Designing a minibinder against an ATP-binding protein

A glutamate stood out at this site on the target, an ATP-binding protein: an acidic side chain on a largely helical surface that also carried arginines, histidines and leucines. The binder, a 72-residue miniprotein, met this surface with its N-terminal loop and two helices.

Target sequence: MVIPLGIQAMDEPRSAPSRYSAAWGVAGIPIADARGAVRTLLARAGHHPDRQPNQDAQLVVSELVTNAIRHAPGPGALLLELSADGARLTVTVRDSSAHEPLPREPDPRRAGGHGLHLVTRLCEQVRTVPAGEGKRIVARLLLDSGAEAGS

Starting binder sequence: QNVKMNLKGFTAEELKEFAEQYEERVRVLAELDEENDGEYKEEREFQKSLIRQIRKELRENYGIEYEYEAIQ

The predicted pose of the binder on its target:
């Protein structure tokens, strides 16, 4: 006689990738909603909202979404992807245009890299990929930079 | 909901660049809010909170008083 051990000893919690996506039309998306989405996504994964990685992620999302809405009015999308081990967040923002903002008093020294400068300092990787008539910015943020890696 | 920035490691020039960028955002949002209905008020206050944090960093760690008169 064989005693089935799997039912009572089995633990089925699985770390599945957590994702959030939103799309917008010409009116854009409330940027506070995008910040709230990443705050909640990371909190569910154990990155508490009052800790710096969560704060950094909210800022990165704010920068990228604001940049997309200001520079490319029209359809766009936000995708948030948490890695399976919960250590990395990938933020993807797509817009409909590669155009720079219309010049009203252009500053060439500052026109390139608006919002991207802070994002590149906060993220371990940032890349821009053409996507149809627009572009897709992909930024990856390390959430777990603690002593675990240092040992 | 406000966000706490980690500004360590940025130069004073970089911090001024970010603050100027946020000031422009506040001005643009105020212009879009042409009527006094406050549609963009929450986002304007968020941007102002970022400017205040940068101003504090410049003062405390660089001895620079950054002025941002466009903030209301």
């Amino acid at each position: 006689m064989v005693i089935p051990l799997g039912i009572q000893a089995m633990d089925e919690p699985r770390s599945a990738p957590s994702r959030y996506s939103a799309a917008w039309g010409v009116a854009g998306i409330p940027i506070a909603d995008a910040r709230g989405a990443v705050r909640t996504l990371l909190a569910r994964a154990g990155h508490h909202p009052d800790r710096q990685p969560n704060q950094d992620a909210q800022l990165v999302v704010s920068e990228l979404v604001t940049n997309a809405i200001r520079h490319a009015p029209g359809p766009g999308a936000l995708l948030l992807e948490l890695s399976a081990d919960g250590a990395r967040l990938t933020v993807t923002v797509r817009d409909s245009s590669a155009h720079e903002p219309l010049p009203r008093e252009p500053d060439p020294r500052r026109a390139g890299g608006h919002g991207l400068h802070l994002v590149t300092r906060l993220c371990e990787q940032v890349r821009t990929v053409p996507a149809g008539e627009g572009k897709r910015i992909v930024a990856r943020l390390l959430l777990d930079s603690g002593a675990e890696a240092g040992s | 909901q406000n966000v706490k920035m980690n500004l360590k490691g940025f130069t004073a020039e970089e911090l001024k660049e970010f603050a100027e960028q946020y000031e422009e955002r506040v001005r643009v949002l105020a212009e879009l809010d042409e009527e006094n209905d406050g549609e963009y008020k929450e986002e304007r206050e968020f941007q102002k909170s970022l400017i205040r944090q940068i101003r504090k960093e410049l003062r405390e760690n660089y001895g620079i008083e950054y002025e941002y008169e466009a903030i209301q």

All structures and binding outcomes here were predicted by computation, and none was measured. Each mutant was made from, and compared with, the incumbent, meaning the best design up to that point. Target residues are labelled as such; all others belong to the binder.

1. Leu50→Glu replaced a leucine of the second helix that rested against target Leu59. The result was a large predicted loss, and the starting design remained the incumbent. The mutant could not be placed reliably on the target, probably because a charged group was costly to bury against a leucine.

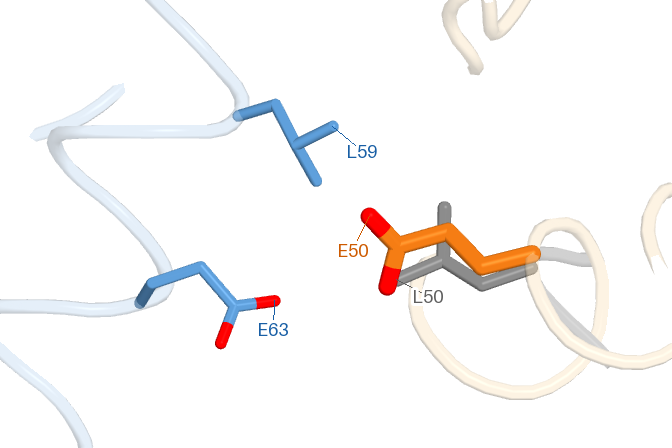
Leu50→Glu beside target Leu59 and Glu63, with the old side chain gray, the new one orange and target residues blue. In every panel, a dashed line is a polar contact in that particular model; the text follows the consensus of the predictions, so the two can differ.

2. Arg25→Ile changed a first-helix arginine that formed a salt bridge with target Glu63, touched target Thr66 and lay near the like charge of target Arg70. The mutant underperformed badly in silico. Ile25 lay against target Thr66 and Arg70, but the bridge disappeared, as did the polar contacts of Glu17 and Glu24. A branched, nonpolar side chain may have suited this polar patch poorly.

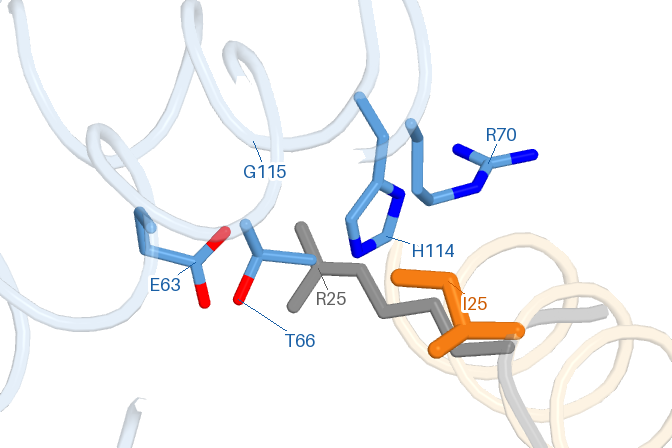
Arg25→Ile with target Glu63, Thr66 and Arg70.

3. Asn2→Asp, Glu17→Arg and Glu24→Arg came together. Asn2 had grazed target Gln55, while on the first helix Glu17 had hydrogen-bonded to target His117 and Glu24 had paired with target Arg70. This mutant came out behind in the prediction. Neither arginine found a lasting partner; repulsion from target Arg70 was plausible, though no edit was isolated.

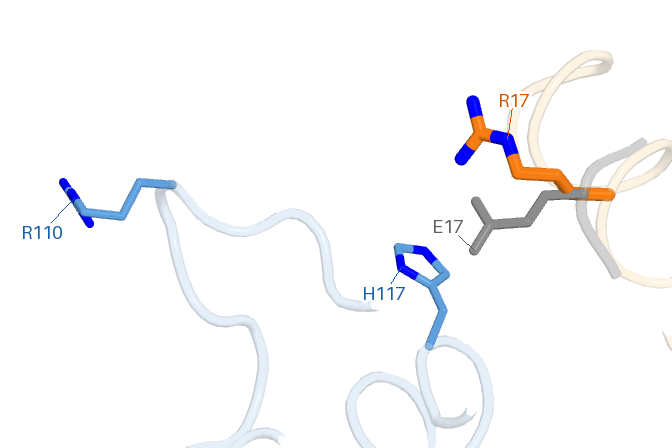
Glu17→Arg with target Arg110 and His117.

4. Lys4→Asp, Asn6→Val and Phe18→Tyr altered the loop and first helix. The Lys4 backbone had bonded to target Gln52 and Gln55, Asn6 had touched target Gln52, and Phe18 had covered target His117 and Leu118. By the model, the mutant was far less likely to bind. The loop contacts persisted and Tyr18 added a hydrogen bond to target His117, but Glu17 lost its own. The hydroxyl may have disturbed that cluster, or Asp4 may have repelled target Asp50.

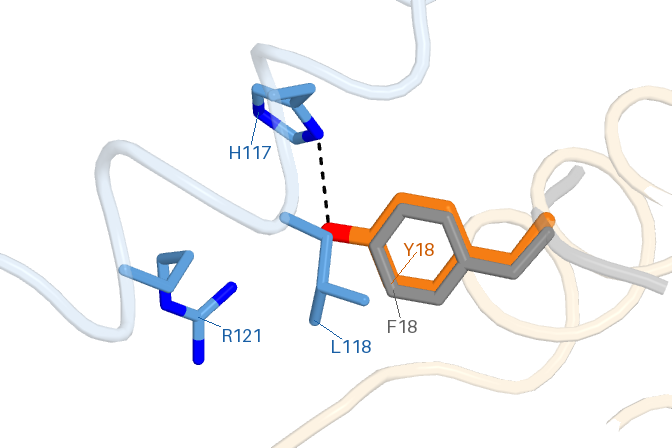
Phe18→Tyr with target His117, Leu118 and Arg121.

5. Gly9→Gln, Gln21→Asn and Glu43→Trp were combined. The Gly9 backbone had bonded to target Arg121, Gln21 had touched target His114, and Glu43, on the second helix, had met target Ile31 and paired with target Arg35. The prediction was essentially unchanged. Gln9 kept the backbone bond, Asn21 only brushed target Gly115, and Trp43 spread over target Ile31, Thr66 and Ile69, hydrogen-bonding to the threonine. New packing perhaps offset the lost salt bridge, but the edits were not kept.

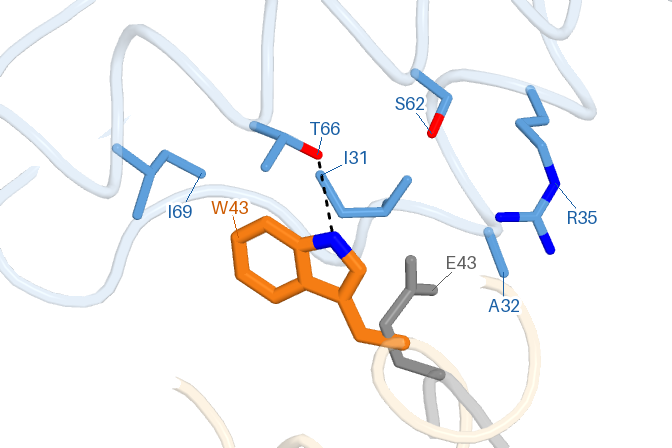
Glu43→Trp with target Ile31, Arg35, Thr66 and Ile69.

6. Gly9→Asp, Lys16→Asp and Glu17→Lys rearranged charges. Gly9 had bonded to target Arg121 and Glu17 to target His117, whereas Lys16 had no regular partner. The mutant finished level in silico, and the incumbent stayed. Asp9 preserved the backbone bond while Lys17 let go of the histidine, suggesting that the Glu17 bond was dispensable here.

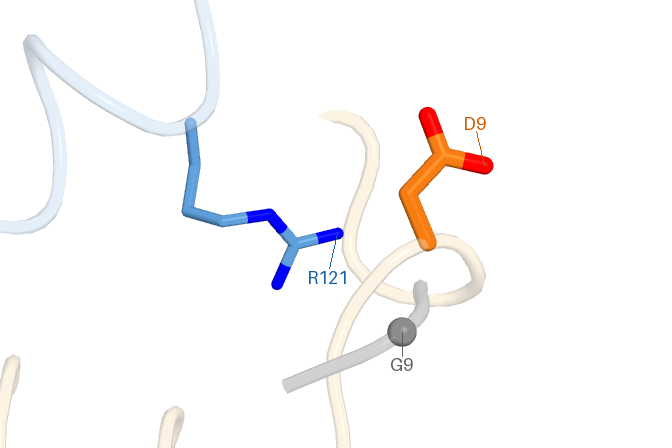
Gly9→Asp with target Arg121.

7. Lys4→Arg changed a loop residue that had held target Gln52 and Gln55 through its backbone alone. This brought a predicted gain, and the mutant became the incumbent. Arg4 kept those bonds, lay along target Gln55, and added hydrogen bonds to target Gln52 and the backbone of target Asp50. Its broad guanidinium group probably reached acceptors that lysine could not, outweighing the loss of the Glu24 bridge to target Arg70.

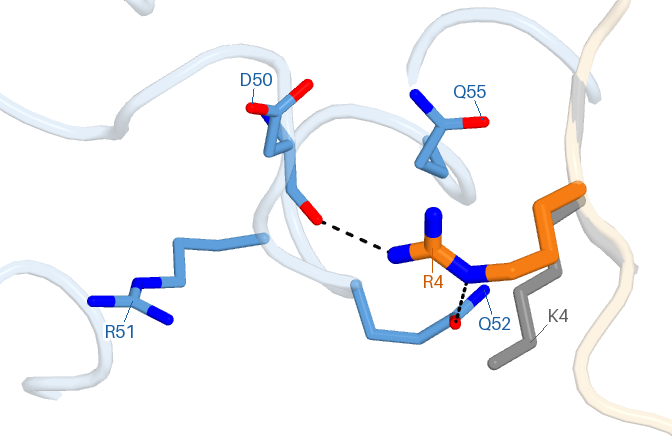
Lys4→Arg with target Asp50, Gln52 and Gln55.

8. Gln1→Gly, Asn2→Asp and Gln21→Val involved only glancing contacts: Gln1 with target Arg35 and Arg39, Asn2 with target Gln55, and Gln21 with target Gly115. The mutant underperformed in silico. The new residues were equally peripheral, so the contacts did not explain the result.

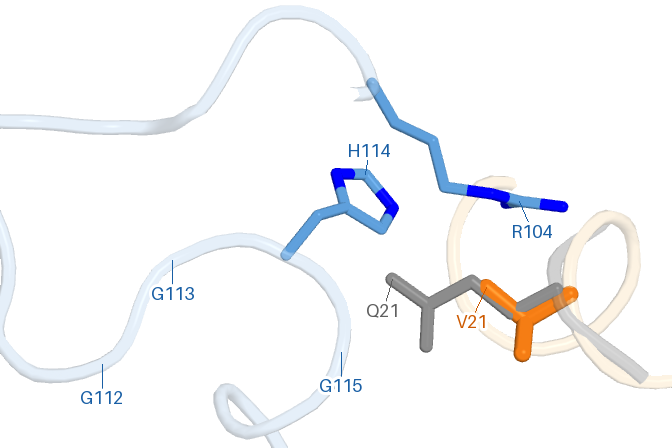
Gln21→Val with target His114 and Gly115.

9. Glu14→Thr, Glu43→Asp and Phe46→Val shortened side chains on both helices. Glu14 had engaged target His117 and Arg121, Glu43 target Ile31 and Arg35, and Phe46 target Arg35. A large predicted loss followed, with no dependable arrangement of the complex. The shorter residues may have fallen short of their partners, but their separate effects were unknown.

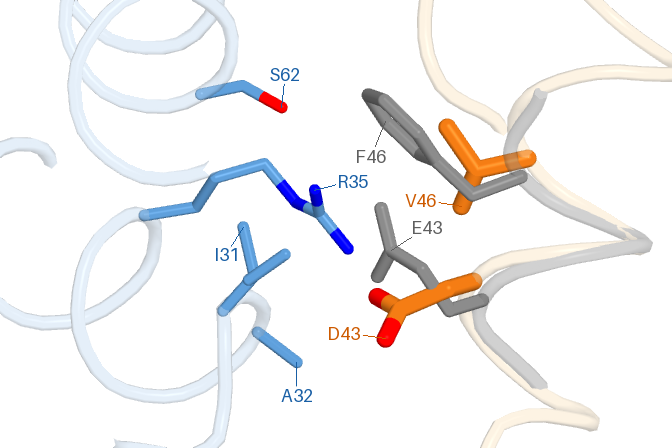
Glu43→Asp and Phe46→Val laid onto the incumbent's pose, with target Ile31, Arg35 and Ser62.

10. Arg4→Lys, Tyr22→Leu and Glu57→Tyr came next. Arg4 had held target Asp50, Gln52 and Gln55, first-helix Tyr22 had hydrogen-bonded to target Glu63, and Glu57 had made no stable contact. The mutant came out far behind in the prediction. Lys4 retained only backbone bonds and Leu22 disengaged from the target. Undoing the earlier gain probably cost something, and releasing the glutamate may have added to it.

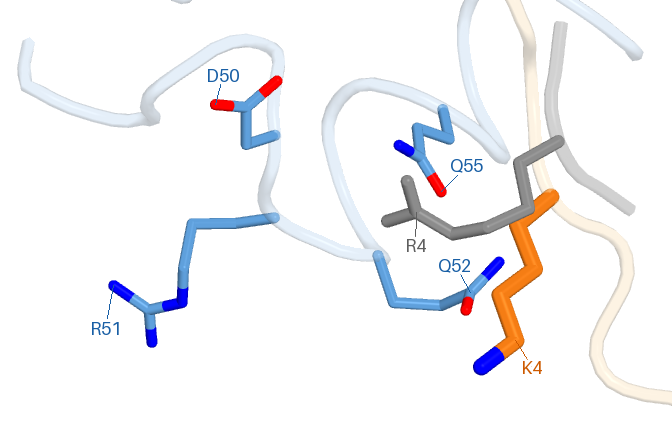
Arg4→Lys with target Asp50, Gln52 and Gln55.

11. Phe10→Tyr added a hydroxyl to a loop ring that sat against target Leu118 and Arg121. The model rated this mutant less likely to bind. Tyr10 touched only the arginine, and Arg4 lost its side-chain bond to target Gln52. A more polar ring may have been harder to accommodate beside the leucine.

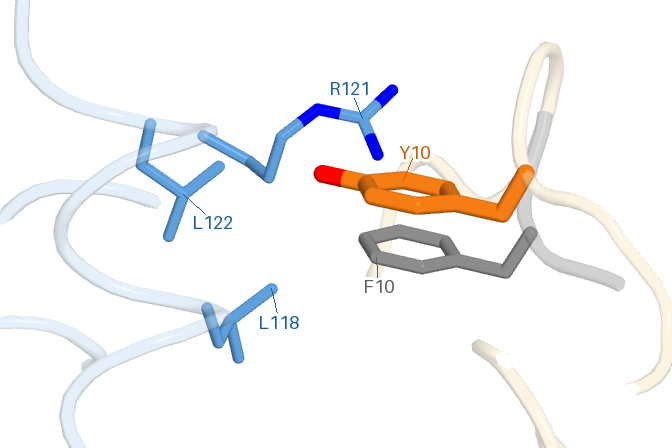
Phe10→Tyr with target Leu118, Arg121 and Leu122.

12. Arg4→Lys and Phe10→Tyr were joined by Glu17→Ser. Arg4 had contacted target Asp50, Gln52 and Gln55, Phe10 target Leu118 and Arg121, and Glu17 target His117. The outcome was a predicted loss. Lys4 made only backbone bonds and Ser17 had no steady partner. This time Tyr10 kept the ring's contacts, so tyrosine did not necessarily displace it; the missing arginine contacts were a likely contributor.

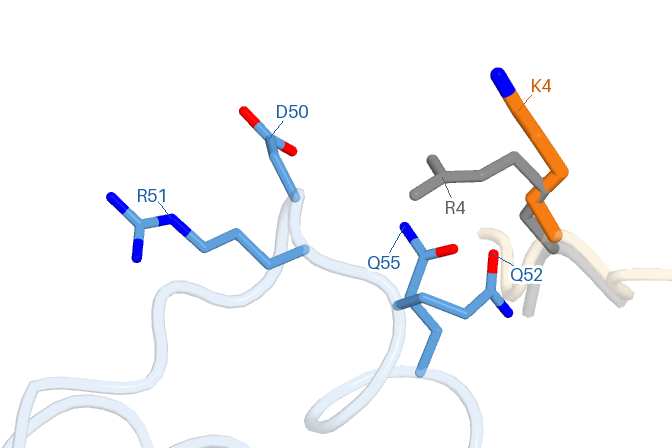
Arg4→Lys beside target Asp50, Arg51, Gln52 and Gln55.

13. Gln1→Ser shortened the terminal residue, which had skimmed target Arg35 and Arg39. The prediction hardly moved, and the incumbent stayed. Ser1 skimmed the same arginines, suggesting that this side chain contributed little.

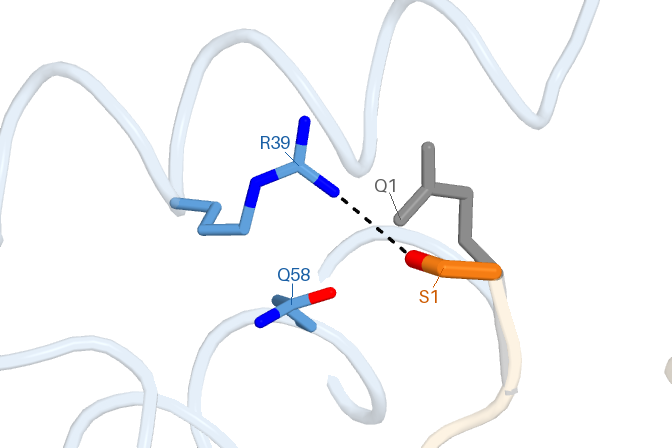
Gln1→Ser with target Arg39 and Gln58.

14. Tyr22→Phe removed the hydroxyl from a ring that had touched and hydrogen-bonded to target Glu63. In silico, the mutant underperformed by a wide margin. Phe22 settled against target Leu118 instead, Phe10 lost that leucine, and Arg4 lost its side-chain hydrogen bonds. As a lone edit, it pointed to the hydroxyl as an anchor, probably because a partly buried carboxylate needs a donor.

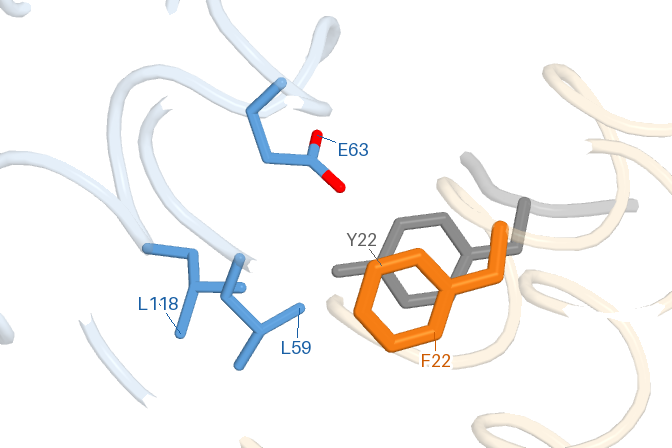
Tyr22→Phe with target Leu59, Glu63 and Leu118.

15. Tyr22→Arg exchanged the same partner of target Glu63 for a positive side chain. The mutant came out behind in the prediction. Arg22 formed a salt bridge with the glutamate, yet Phe10 again left target Leu118. The setback was smaller than with phenylalanine, suggesting that a polar partner helped but did not replace tyrosine's combination of ring and donor.

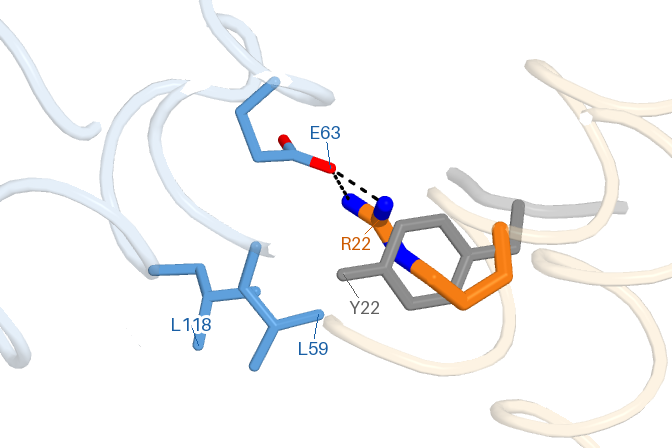
Tyr22→Arg with target Leu59, Glu63 and Leu118.

16. Val3→Tyr, Glu17→Tyr and Phe46→Trp introduced large aromatics. Val3 had nestled against target Gln55 and Gln58, Glu17 against target His117, and Phe46 against target Arg35. The predicted loss was large. Tyr3 and Trp46 both reached target Leu59, but Tyr17 merely brushed target Gly115, and Arg4 lost its bonds to target Asp50 and Gln52. The added bulk may have pushed the loop out of position.

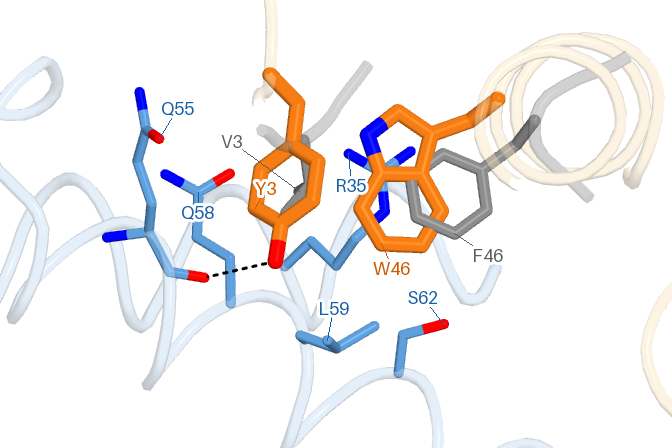
Val3→Tyr and Phe46→Trp with target Arg35, Gln55, Leu59 and Ser62.

17. Val3→Thr, Glu17→Asn and Phe46→Glu revisited those positions, which had faced target Gln55 and Gln58, target His117 and target Arg35, respectively. The mutant was much less likely to bind, by the model. Thr3 touched target Gln55 and Leu59, Asn17 disengaged, and Glu46 lay against target Arg35 without forming a salt bridge. Losing nonpolar surface was a plausible cause, though no single edit could be blamed.

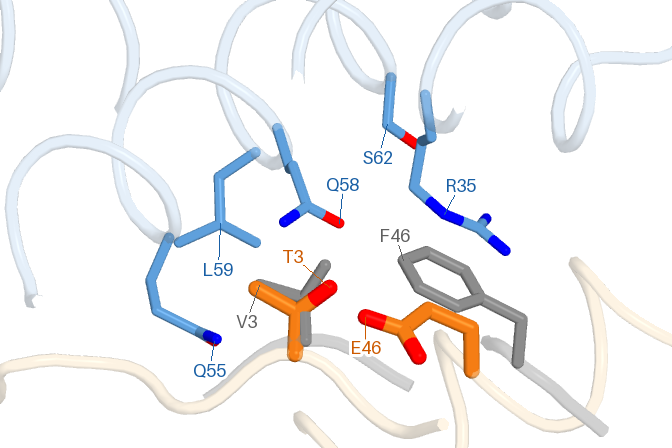
Val3→Thr and Phe46→Glu with target Arg35, Gln55 and Leu59.

18. Thr11→Ser, Arg25→Gln and Val28→Ser were made together. Thr11 in the loop and Val28 in the first helix had lacked steady contacts; Arg25 had bridged to target Glu63 and touched target Thr66, close to target Arg70. The mutant outperformed the incumbent in silico and replaced it. Gln25 lay against target Thr66 and Arg70, Ser28 hydrogen-bonded to that arginine, and Leu29 and Tyr40 met target Ile31, although Arg4 lost its side-chain bond to target Gln52. Relieving repulsion while staying polar may have helped, but the credit belonged to the set.

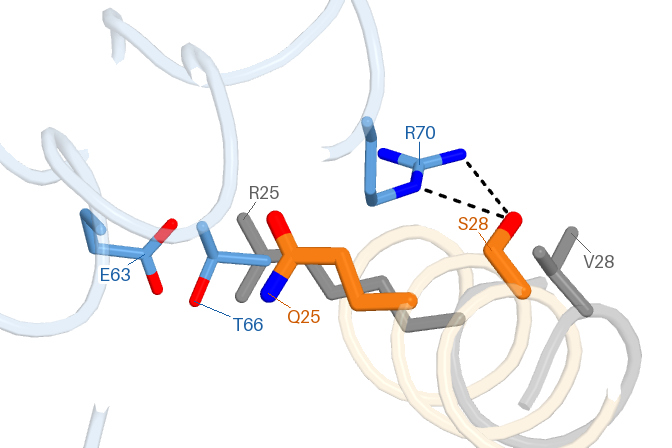
Arg25→Gln and Val28→Ser with target Glu63, Thr66 and Arg70.

19. Arg4→Leu, Glu24→Thr and Gln47→Tyr were applied to the new incumbent. Arg4 had held target Asp50, Gln52 and Gln55, Glu24 had grazed target Arg70, and second-helix Gln47 had hydrogen-bonded to target Ser62 and Thr66. The mutant fell behind in the prediction. Tyr47 kept those bonds and Thr24 stayed peripheral, but Leu4 retained only backbone bonds, and Met5, Gly9 and Glu14 lost contacts. Removing the arginine plausibly contributed.

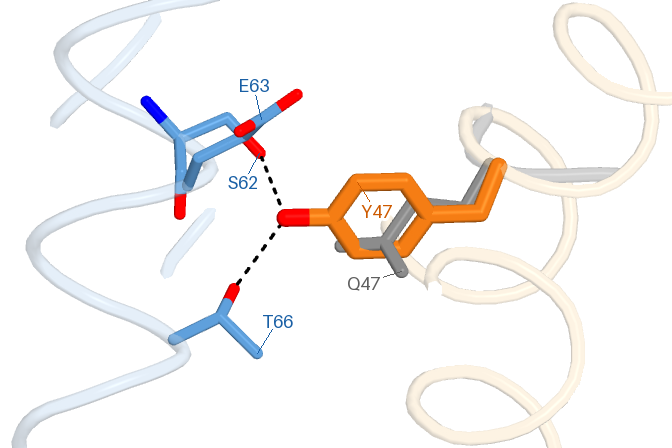
Gln47→Tyr with target Ser62, Glu63 and Thr66.

The best design overall was mutant 18, carrying Lys4→Arg, Thr11→Ser, Arg25→Gln and Val28→Ser. It came out far ahead of the starting design in the prediction, with a confidently modelled interface.

Final binder sequence: QNVRMNLKGFSAEELKEFAEQYEEQVRSLAELDEENDGEYKEEREFQKSLIRQIRKELRENYGIEYEYEAIQ

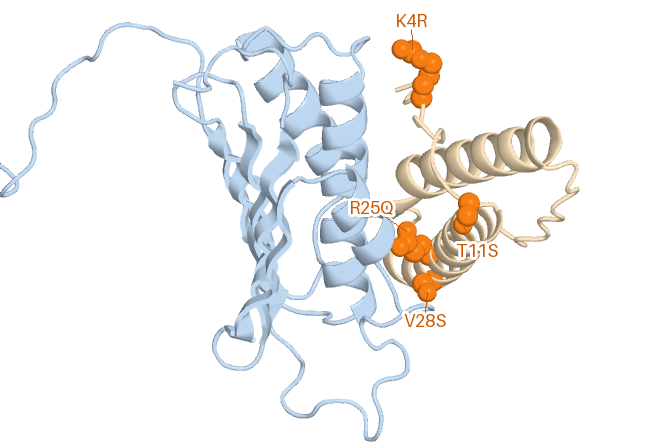
The final complex, with the target pale blue, the binder pale orange and side chains that differ from the start as orange spheres.

In the binder's loop, the predictions favored arginine at position 4, reaching the backbone of target Asp50, and phenylalanine at position 10, beside target Arg121. On the helices, they favored tyrosine at 22, donating a hydrogen bond to target Glu63, and nonpolar leucine at 50, against target Leu59. Single edits supported each of these choices.

Combined edits gave less certain support to neutral polar residues at 25 and 28 beside target Arg70, to Glu14 and Phe18 around target His117, and to Val3 and Phe46 against target Gln55 and Arg35, respectively. Positions 1 and 9 tolerated some change, as did 16, 17, 21 and 43 in particular combinations.

The predictions argued against an acid at 50, isoleucine at 25, adding a hydroxyl at 10 or removing it at 22 and, more tentatively, extra bulk or polarity at 3 and 46. Overall, they favored a binder that covered the target's leucines with nonpolar groups, gave its glutamate a well-placed donor and kept positive charge away from target Arg70.